Tuning a minibinder against antibiotic biosynthesis monooxygenase

This site on antibiotic biosynthesis monooxygenase poses a problem of mixed chemistry. Leucines at the end of a helix and prolines in the neighbouring loops lie among acidic side chains and exposed peptide groups. A binder has to cover the greasy parts while paying for any water it strips from the polar ones.

The target sequence is: MYAFTQDVPIDAAFYQRIIDGLGDDVPDGLISHLAFELPDGGLRYVDVWESEAHWDRFSEERLHPVVHPLLAELLGAAPPEPPRTELSAVDHWGATGRTRPVRAAGS

The starting design, a 69-residue minibinder, is: SPSPETERATRRFVREARRLLERAARRGEPVRVAFAVIRRRARRRGLDVDVVLWAGLYELLKIRAELAQ

Computed backbone of the complex, before any changes:
Amino acid sequence: MYAFTQDVPIDAAFYQRIIDGLGDDVPDGLISHLAFELPDGGLRYVDVWESEAHWDRFSEERLHPVVHPLLAELLGAAPPEPPRTELSAVDHWGATGRTRPVRAAGS
Amino acid sequence: SPSPETERATRRFVREARRLLERAARRGEPVRVAFAVIRRRARRRGLDVDVVLWAGLYELLKIRAELAQ
């Protein structure tokens, strides 16, 4: 299980453009993705993945091809994304059951 | 790893970048033009452009929040 938070300096409208570019297919290995508006602006992601390798594959193959062009349009460059803060997962409960660090399951 | 002097220079430049972004936002002008100026000036001063661009984007979000009040 690979869990992290990431604060990104985008608003919900820009986030929707990213989601529109990703399409409807749930990424392989995604357990949970939450995006929260922060009081002072920007979003906080809270992600849980089956493994870092699943996240790395999604990030390289699907996320960056969508996000990099959008950032280049806005900024004139696609800088490396903001750092992630890795979390040590203790437990994860979802409406369909509980996902534990040693066993991968849907949320 | 950047020196304290580099961090201070970056913070000073981010305040300049904020002024450019605020002007563009208040006038309804495309902020991409302001970011082009910001990138060019950061390179000329030897600053880390990636750090400056992210800091500038955070400032733009604050400006937009202030203008929406």

The binder meets the target with its second and third helices. Each round mutates the working design, meaning the best so far, and is judged against it. All structures and binding outcomes here are computed, not measured.

1. F35Y adds a hydroxyl to the binder's Phe35, which reaches from helix 2 to target Leu75. With F35Y, the binder likely ranks below the starting design in predicted binding, and the mutation is dropped. The variant cannot be placed reliably on the target. One plausible reason is that a hydroxyl is costly to bury beside leucine.

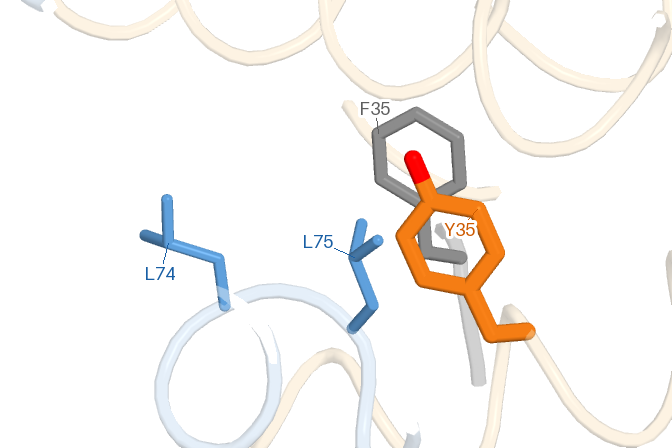
F35Y is shown with target Leu74 and Leu75, with the old side chain gray, the new one orange and target residues blue. Throughout, dashed lines are the polar contacts of just the one model drawn; only those that persist from model to model count as bonds in the text.

2. R32W+R39N replaces two arginines on helix 2. Arg32 grazes target Glu73 and Leu74, while Arg39 hydrogen-bonds to the backbone of target Leu75 and rests against Gly76. The pair seems to hurt predicted binding and is set aside. No dependable binding mode emerges, and the effect of the bulky tryptophan cannot be separated from that of the short asparagine.

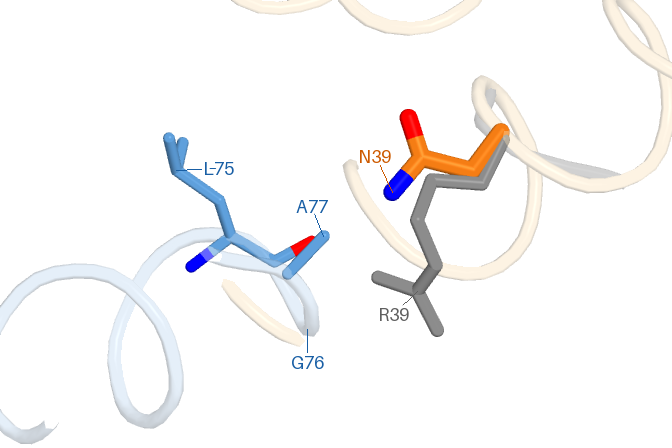
R39N is shown with target Leu75, Gly76 and Ala77, with the variant superposed on the earlier design's pose.

3. L57F enlarges Leu57, a helix 3 residue touching target Pro9. In silico, this should lower affinity, so leucine stays. The variant's position on the target is uncertain, but a rigid ring may fit this space less well than leucine does.

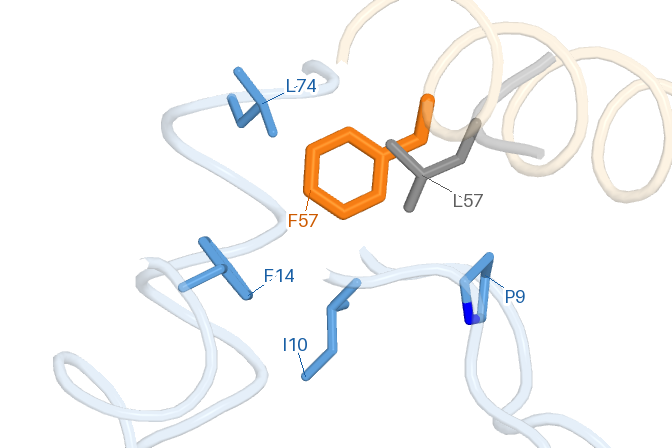
L57F is shown with target Pro9, Ile10, Phe14 and Leu74.

4. Y58W changes Tyr58 on helix 3, which lies against target Pro9 and hydrogen-bonds to the backbone of Asp7. Our model suggests that Y58W enhances recognition of the target, and it joins the working design. Trp58 gives up the hydrogen bond but spreads over target Asp7, Val8, Pro9 and Gly42. The broader indole probably buries enough surface to repay the loss.

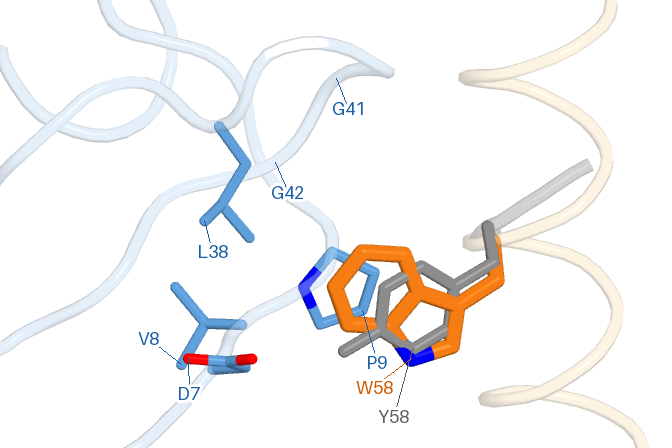
Y58W is shown with target Asp7, Val8, Pro9, Leu38, Gly41 and Gly42.

5. R19P puts proline into helix 1 in place of Arg19, which has no persistent contact with the target. The variant likely ranks above the working design in predicted binding and replaces it. Pro19 makes no lasting contact either, so the interface does not explain the gain. Proline usually disturbs a helix, and an indirect effect on the fold is only a guess.

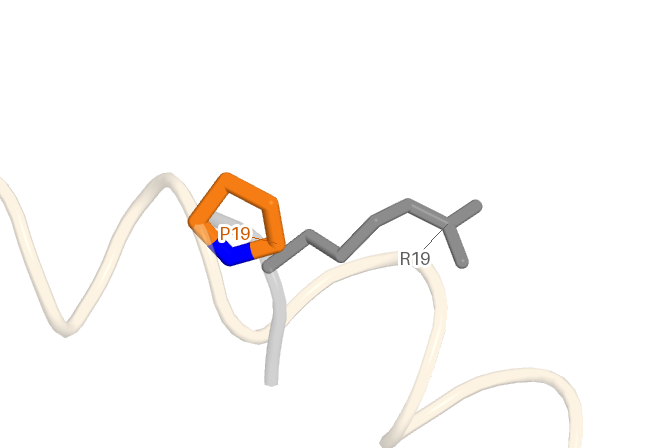
R19P is shown, with no target residue near enough to draw.

6. L57I+W58K alters neighbours on helix 3. Leu57 now touches target Pro9, Leu74 and Leu75, and Trp58 covers target Asp7, Val8, Pro9, Leu38 and Gly42. The pair seems to hurt predicted binding badly and is rejected. The model finds no convincing complex. Trading the broad indole for a thin, charged chain is a natural suspect, but the β-branched isoleucine may contribute too.

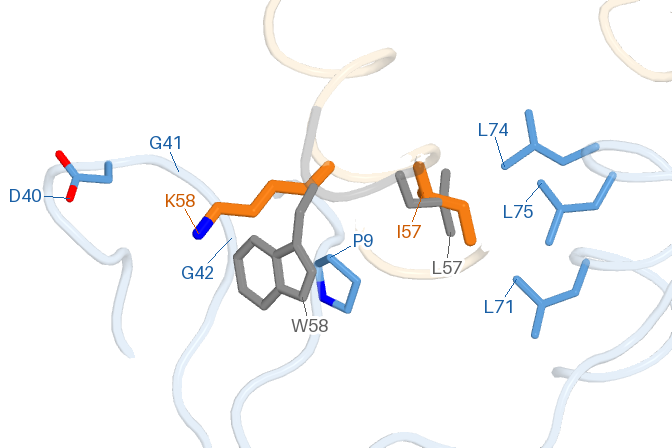
L57I+W58K is shown with target residues including Pro9, Gly42, Leu74 and Leu75.

7. W54H shrinks Trp54 on helix 3, which contacts target Pro9, Leu71 and the loop from Pro79 to Pro82, and hydrogen-bonds to the Pro80 backbone. In silico, W54H should leave affinity about the same, and the working design keeps tryptophan. His54 retains only the contact with target Pro79 and the bond to Pro80, while binder Leu57 loses target Leu74. A ring that supplies this bond may matter more than the area it covers.

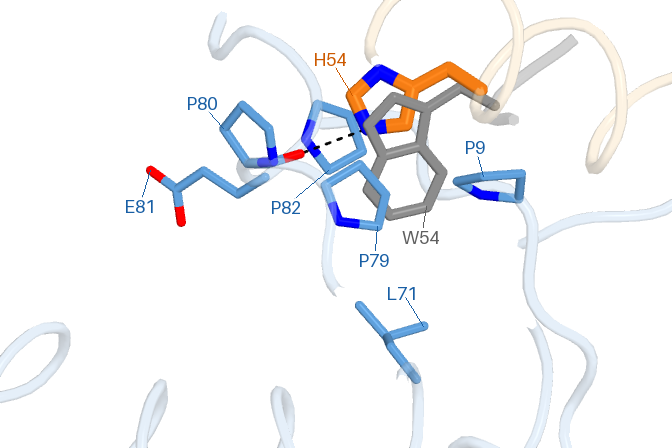
W54H is shown with target Pro9, Leu71 and Pro79 through Pro82.

8. R39A truncates Arg39 on helix 2, which bonds to the backbone of target Leu75 and touches Gly76. Our model suggests that R39A has little effect on recognition, and it is not adopted. Ala39 makes no stable contact with the target. The arginine's hydrogen bond is probably worth little, perhaps because water serves that backbone equally well.

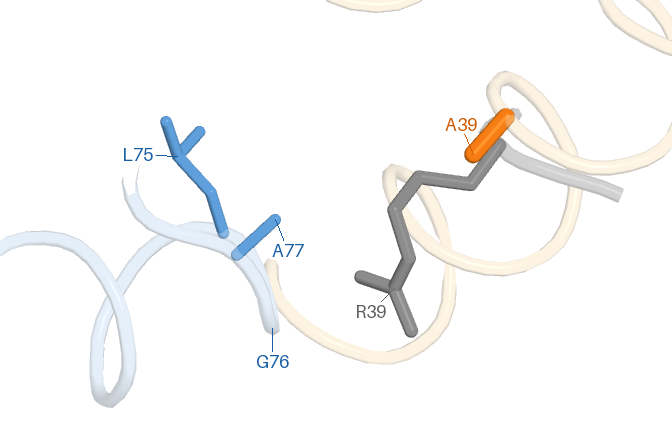
R39A is shown with target Leu75, Gly76 and Ala77.

9. F35I swaps the binder's Phe35 ring, resting on target Leu75, for a branched aliphatic chain. With F35I, the binder likely falls below the working design in predicted binding, so phenylalanine stays. Ile35 still reaches Leu75, but binder Arg39, Trp54 and Leu57 lose their packing against target Gly76, Pro80 and Leu74, respectively. The ring may help seat both helices.

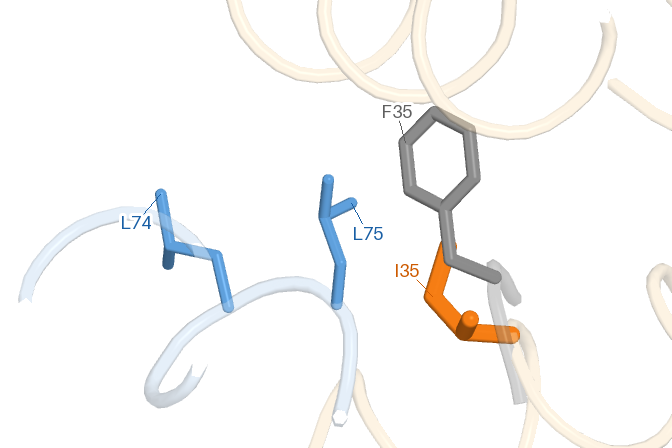
F35I is shown with target Leu74 and Leu75.

10. F35P places proline at the same helix 2 position, opposite target Leu75. This mutation seems to hurt predicted binding severely and is discarded. No trustworthy placement results. Proline removes both the aromatic surface and a backbone NH, so it probably distorts a helix that, unlike helix 1, lies directly on the target.

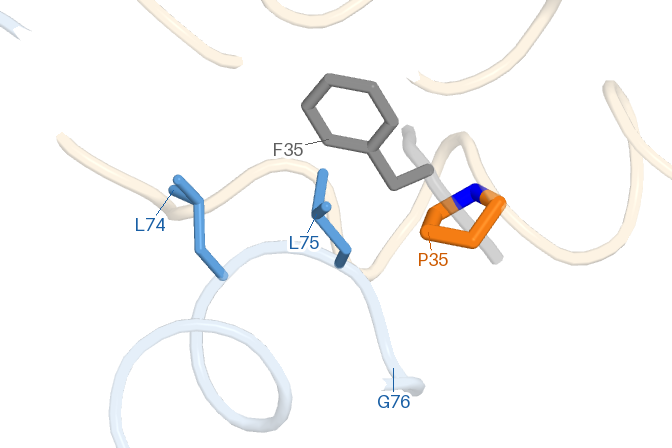
F35P is shown with target Leu74, Leu75 and Gly76.

11. L60V+R64Q changes Leu60 and Arg64 on helix 3, neither of which consistently touches the target. In silico, the pair should raise affinity greatly, and both mutations are carried forward. Val60 still has no regular contact and Gln64 only brushes target Leu74, but the interface shifts elsewhere. Binder Arg32 gains a backbone-to-backbone hydrogen bond with target Leu74, and binder Trp58 reaches target Ile10 and Asp11. Meanwhile, binder Arg39 leaves target Gly76, and binder Leu57 leaves target Pro9 and Leu74. Smaller side chains may let the binder settle differently, though neither mutation can be credited alone.

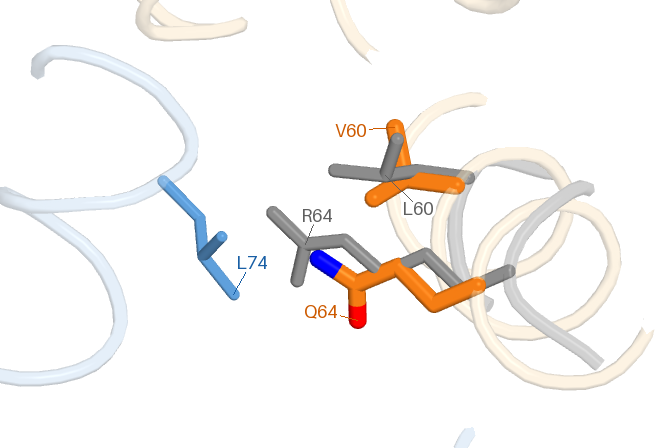
L60V+R64Q is shown with target Leu74, with the old binder superposed on the new pose.

12. W54M puts a flexible thioether in place of binder Trp54, which still spans target Pro9, Leu71 and Pro79 through Pro82 and bonds to the Pro80 backbone. Our model suggests that W54M strongly hinders recognition, so tryptophan remains. Met54 touches target Pro9, Pro79 and Pro82 but makes no hydrogen bond. Binder Asp50 and Leu61 lose target Pro79 and Asp11, respectively, while binder Arg32, Leu57 and Val60 pick up the target's Glu73 backbone, Leu71 and Leu74. Since histidine is tolerated, albeit in an earlier design, the missing ingredient is probably the hydrogen bond, the flat ring or both.

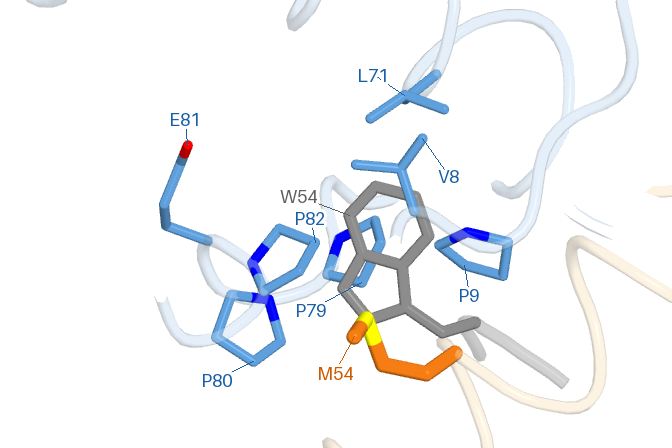
W54M is shown with target Val8, Pro9, Leu71 and Pro79 through Pro82.

13. R32M+L53H involves both interface helices. Arg32 lies against target Leu75 and shares a backbone hydrogen bond with Leu74, while Leu53 contacts target Leu75 and Pro79. With this pair, the binder likely ranks far below the working design in predicted binding, and neither mutation is kept. The complex is poorly defined. Methionine could in principle preserve a backbone bond, which casts suspicion on a polar histidine between nonpolar partners, but neither mutation is tested alone.

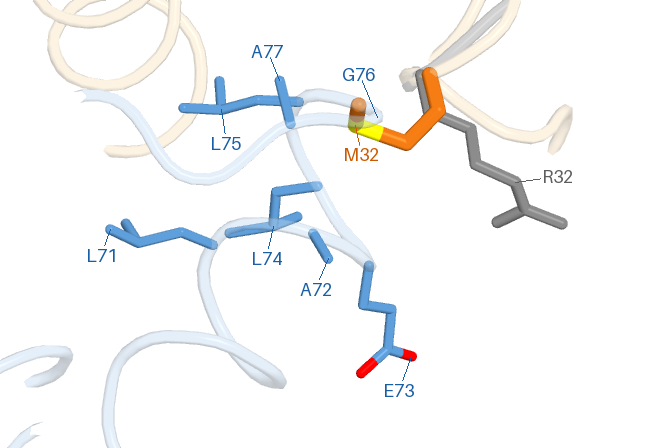
R32M is shown with target Leu71 through Ala77, with the variant superposed on the earlier design's pose.

14. L61F enlarges Leu61 on helix 3, which sits against target Ile10, Asp11 and Phe14. The mutation seems to weaken predicted binding and is dropped. Phe61 keeps the same partners, while binder Trp54 loses target Glu81. The extra bulk finds no new partner and may nudge the helix out of position.

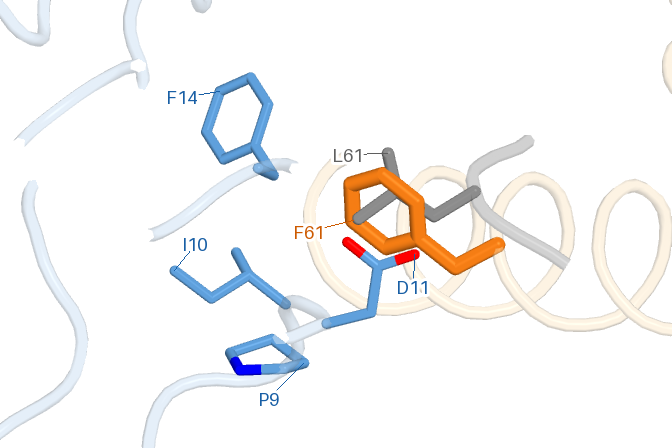
L61F is shown with target Pro9, Ile10, Asp11 and Phe14.

15. V31T exchanges a methyl for a hydroxyl on Val31, a helix 2 residue touching target Leu74. In silico, V31T should raise affinity, and it enters the working design. Thr31 hydrogen-bonds to the Leu74 backbone. Carbonyls at the end of a helix often lack partners, and threonine probably satisfies one with little change in shape.

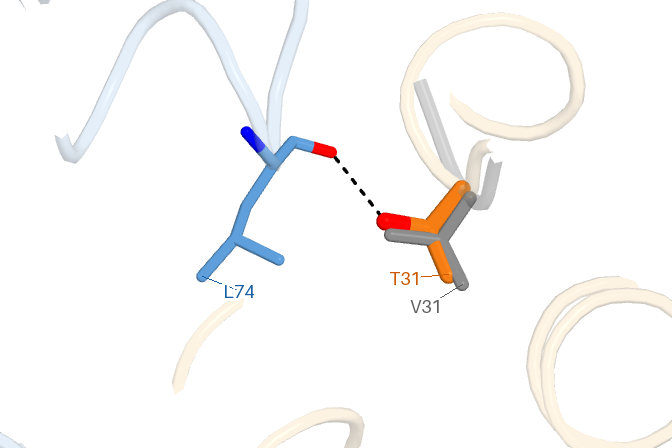
V31T is shown with target Leu74.

16. D50S+L57F alters helix 3, where Asp50 rests against target Pro79 and Pro80 and Leu57 touches target Leu75. Our model suggests that the pair greatly hinders recognition, and it is rejected. Ser50 only skims target Pro80. Phe57 contacts target Ile10, Phe14, Leu71, Leu74 and Leu75, yet binder Trp54 loses target Glu81. The ring may act as a wedge, consistent with round 3, although the shorter serine could share the blame.

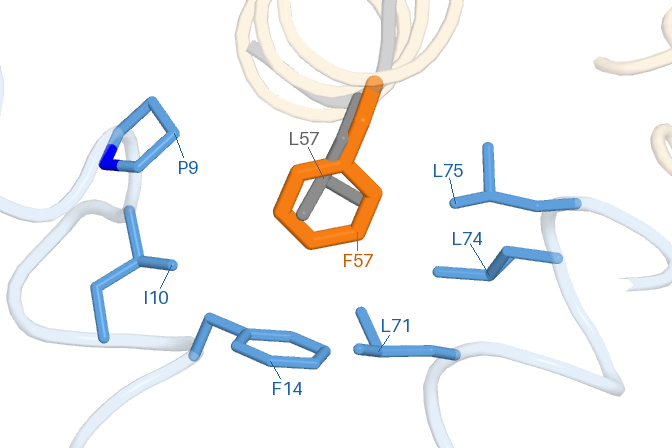
L57F is shown with target Pro9, Ile10, Phe14, Leu71, Leu74 and Leu75.

17. R39F puts an aromatic ring in place of binder Arg39, whose remaining contact is its hydrogen bond to the backbone of target Leu75. With R39F, the binder likely ranks far below the working design in predicted binding, so arginine stays. Phe39 finds no lasting partner on the target. Alanine loses the same bond harmlessly in round 8, so the contacts alone do not explain this result. The ring itself may be disruptive, or the bond may matter more since the interface shifted.

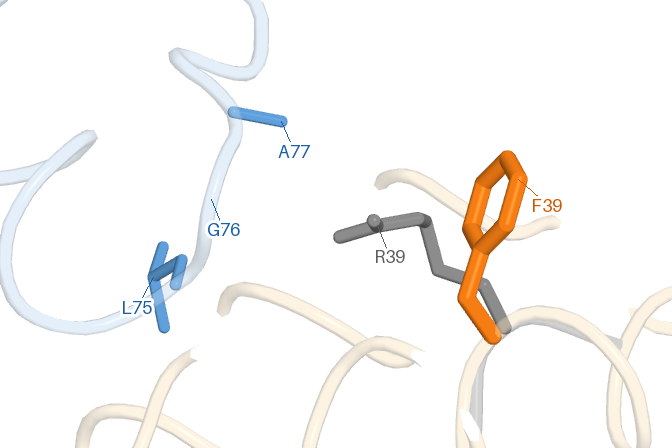
R39F is shown with target Leu75, Gly76 and Ala77.

The best design overall comes from round 15. It carries R19P+V31T+Y58W+L60V+R64Q and is predicted to bind far better than the starting design, through a confidently modelled interface.

Its sequence is: SPSPETERATRRFVREARPLLERAARRGEPTRVAFAVIRRRARRRGLDVDVVLWAGLWEVLKIQAELAQ

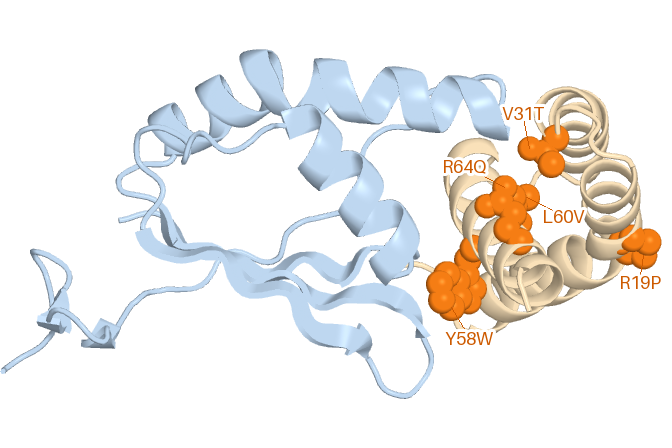
The whole final complex is shown with the target pale blue, the binder pale orange and side chains that differ from the start as orange spheres.

The predictions favor a binder with two aromatic anchors on helix 3. Position 54 suits a ring that can hydrogen-bond to the backbone of target Pro80, with tryptophan retained and histidine tolerated. Position 58 favors tryptophan, spread over target Pro9, Ile10, Asp11, Gly41 and Gly42. Around these anchors, leucine does better than phenylalanine at binder positions 57 and 61. Binder Asp50 and Leu53 meet the target's proline-rich loop and seem worth keeping, though each is changed only in a pair.

On helix 2, the predictions favor Phe35 against target Leu74 and Leu75, with Thr31 and the Arg32 backbone hydrogen-bonding to the end of that target helix. Binder position 39 accepts arginine or, in an earlier design, alanine. Pro19 and the pairing of Val60 with Gln64 are also favored, despite little or no direct contact. The models argue against tyrosine, isoleucine or proline at binder position 35, methionine at 54, and phenylalanine at 39, 57 or 61, even where the larger side chain touches more of the target.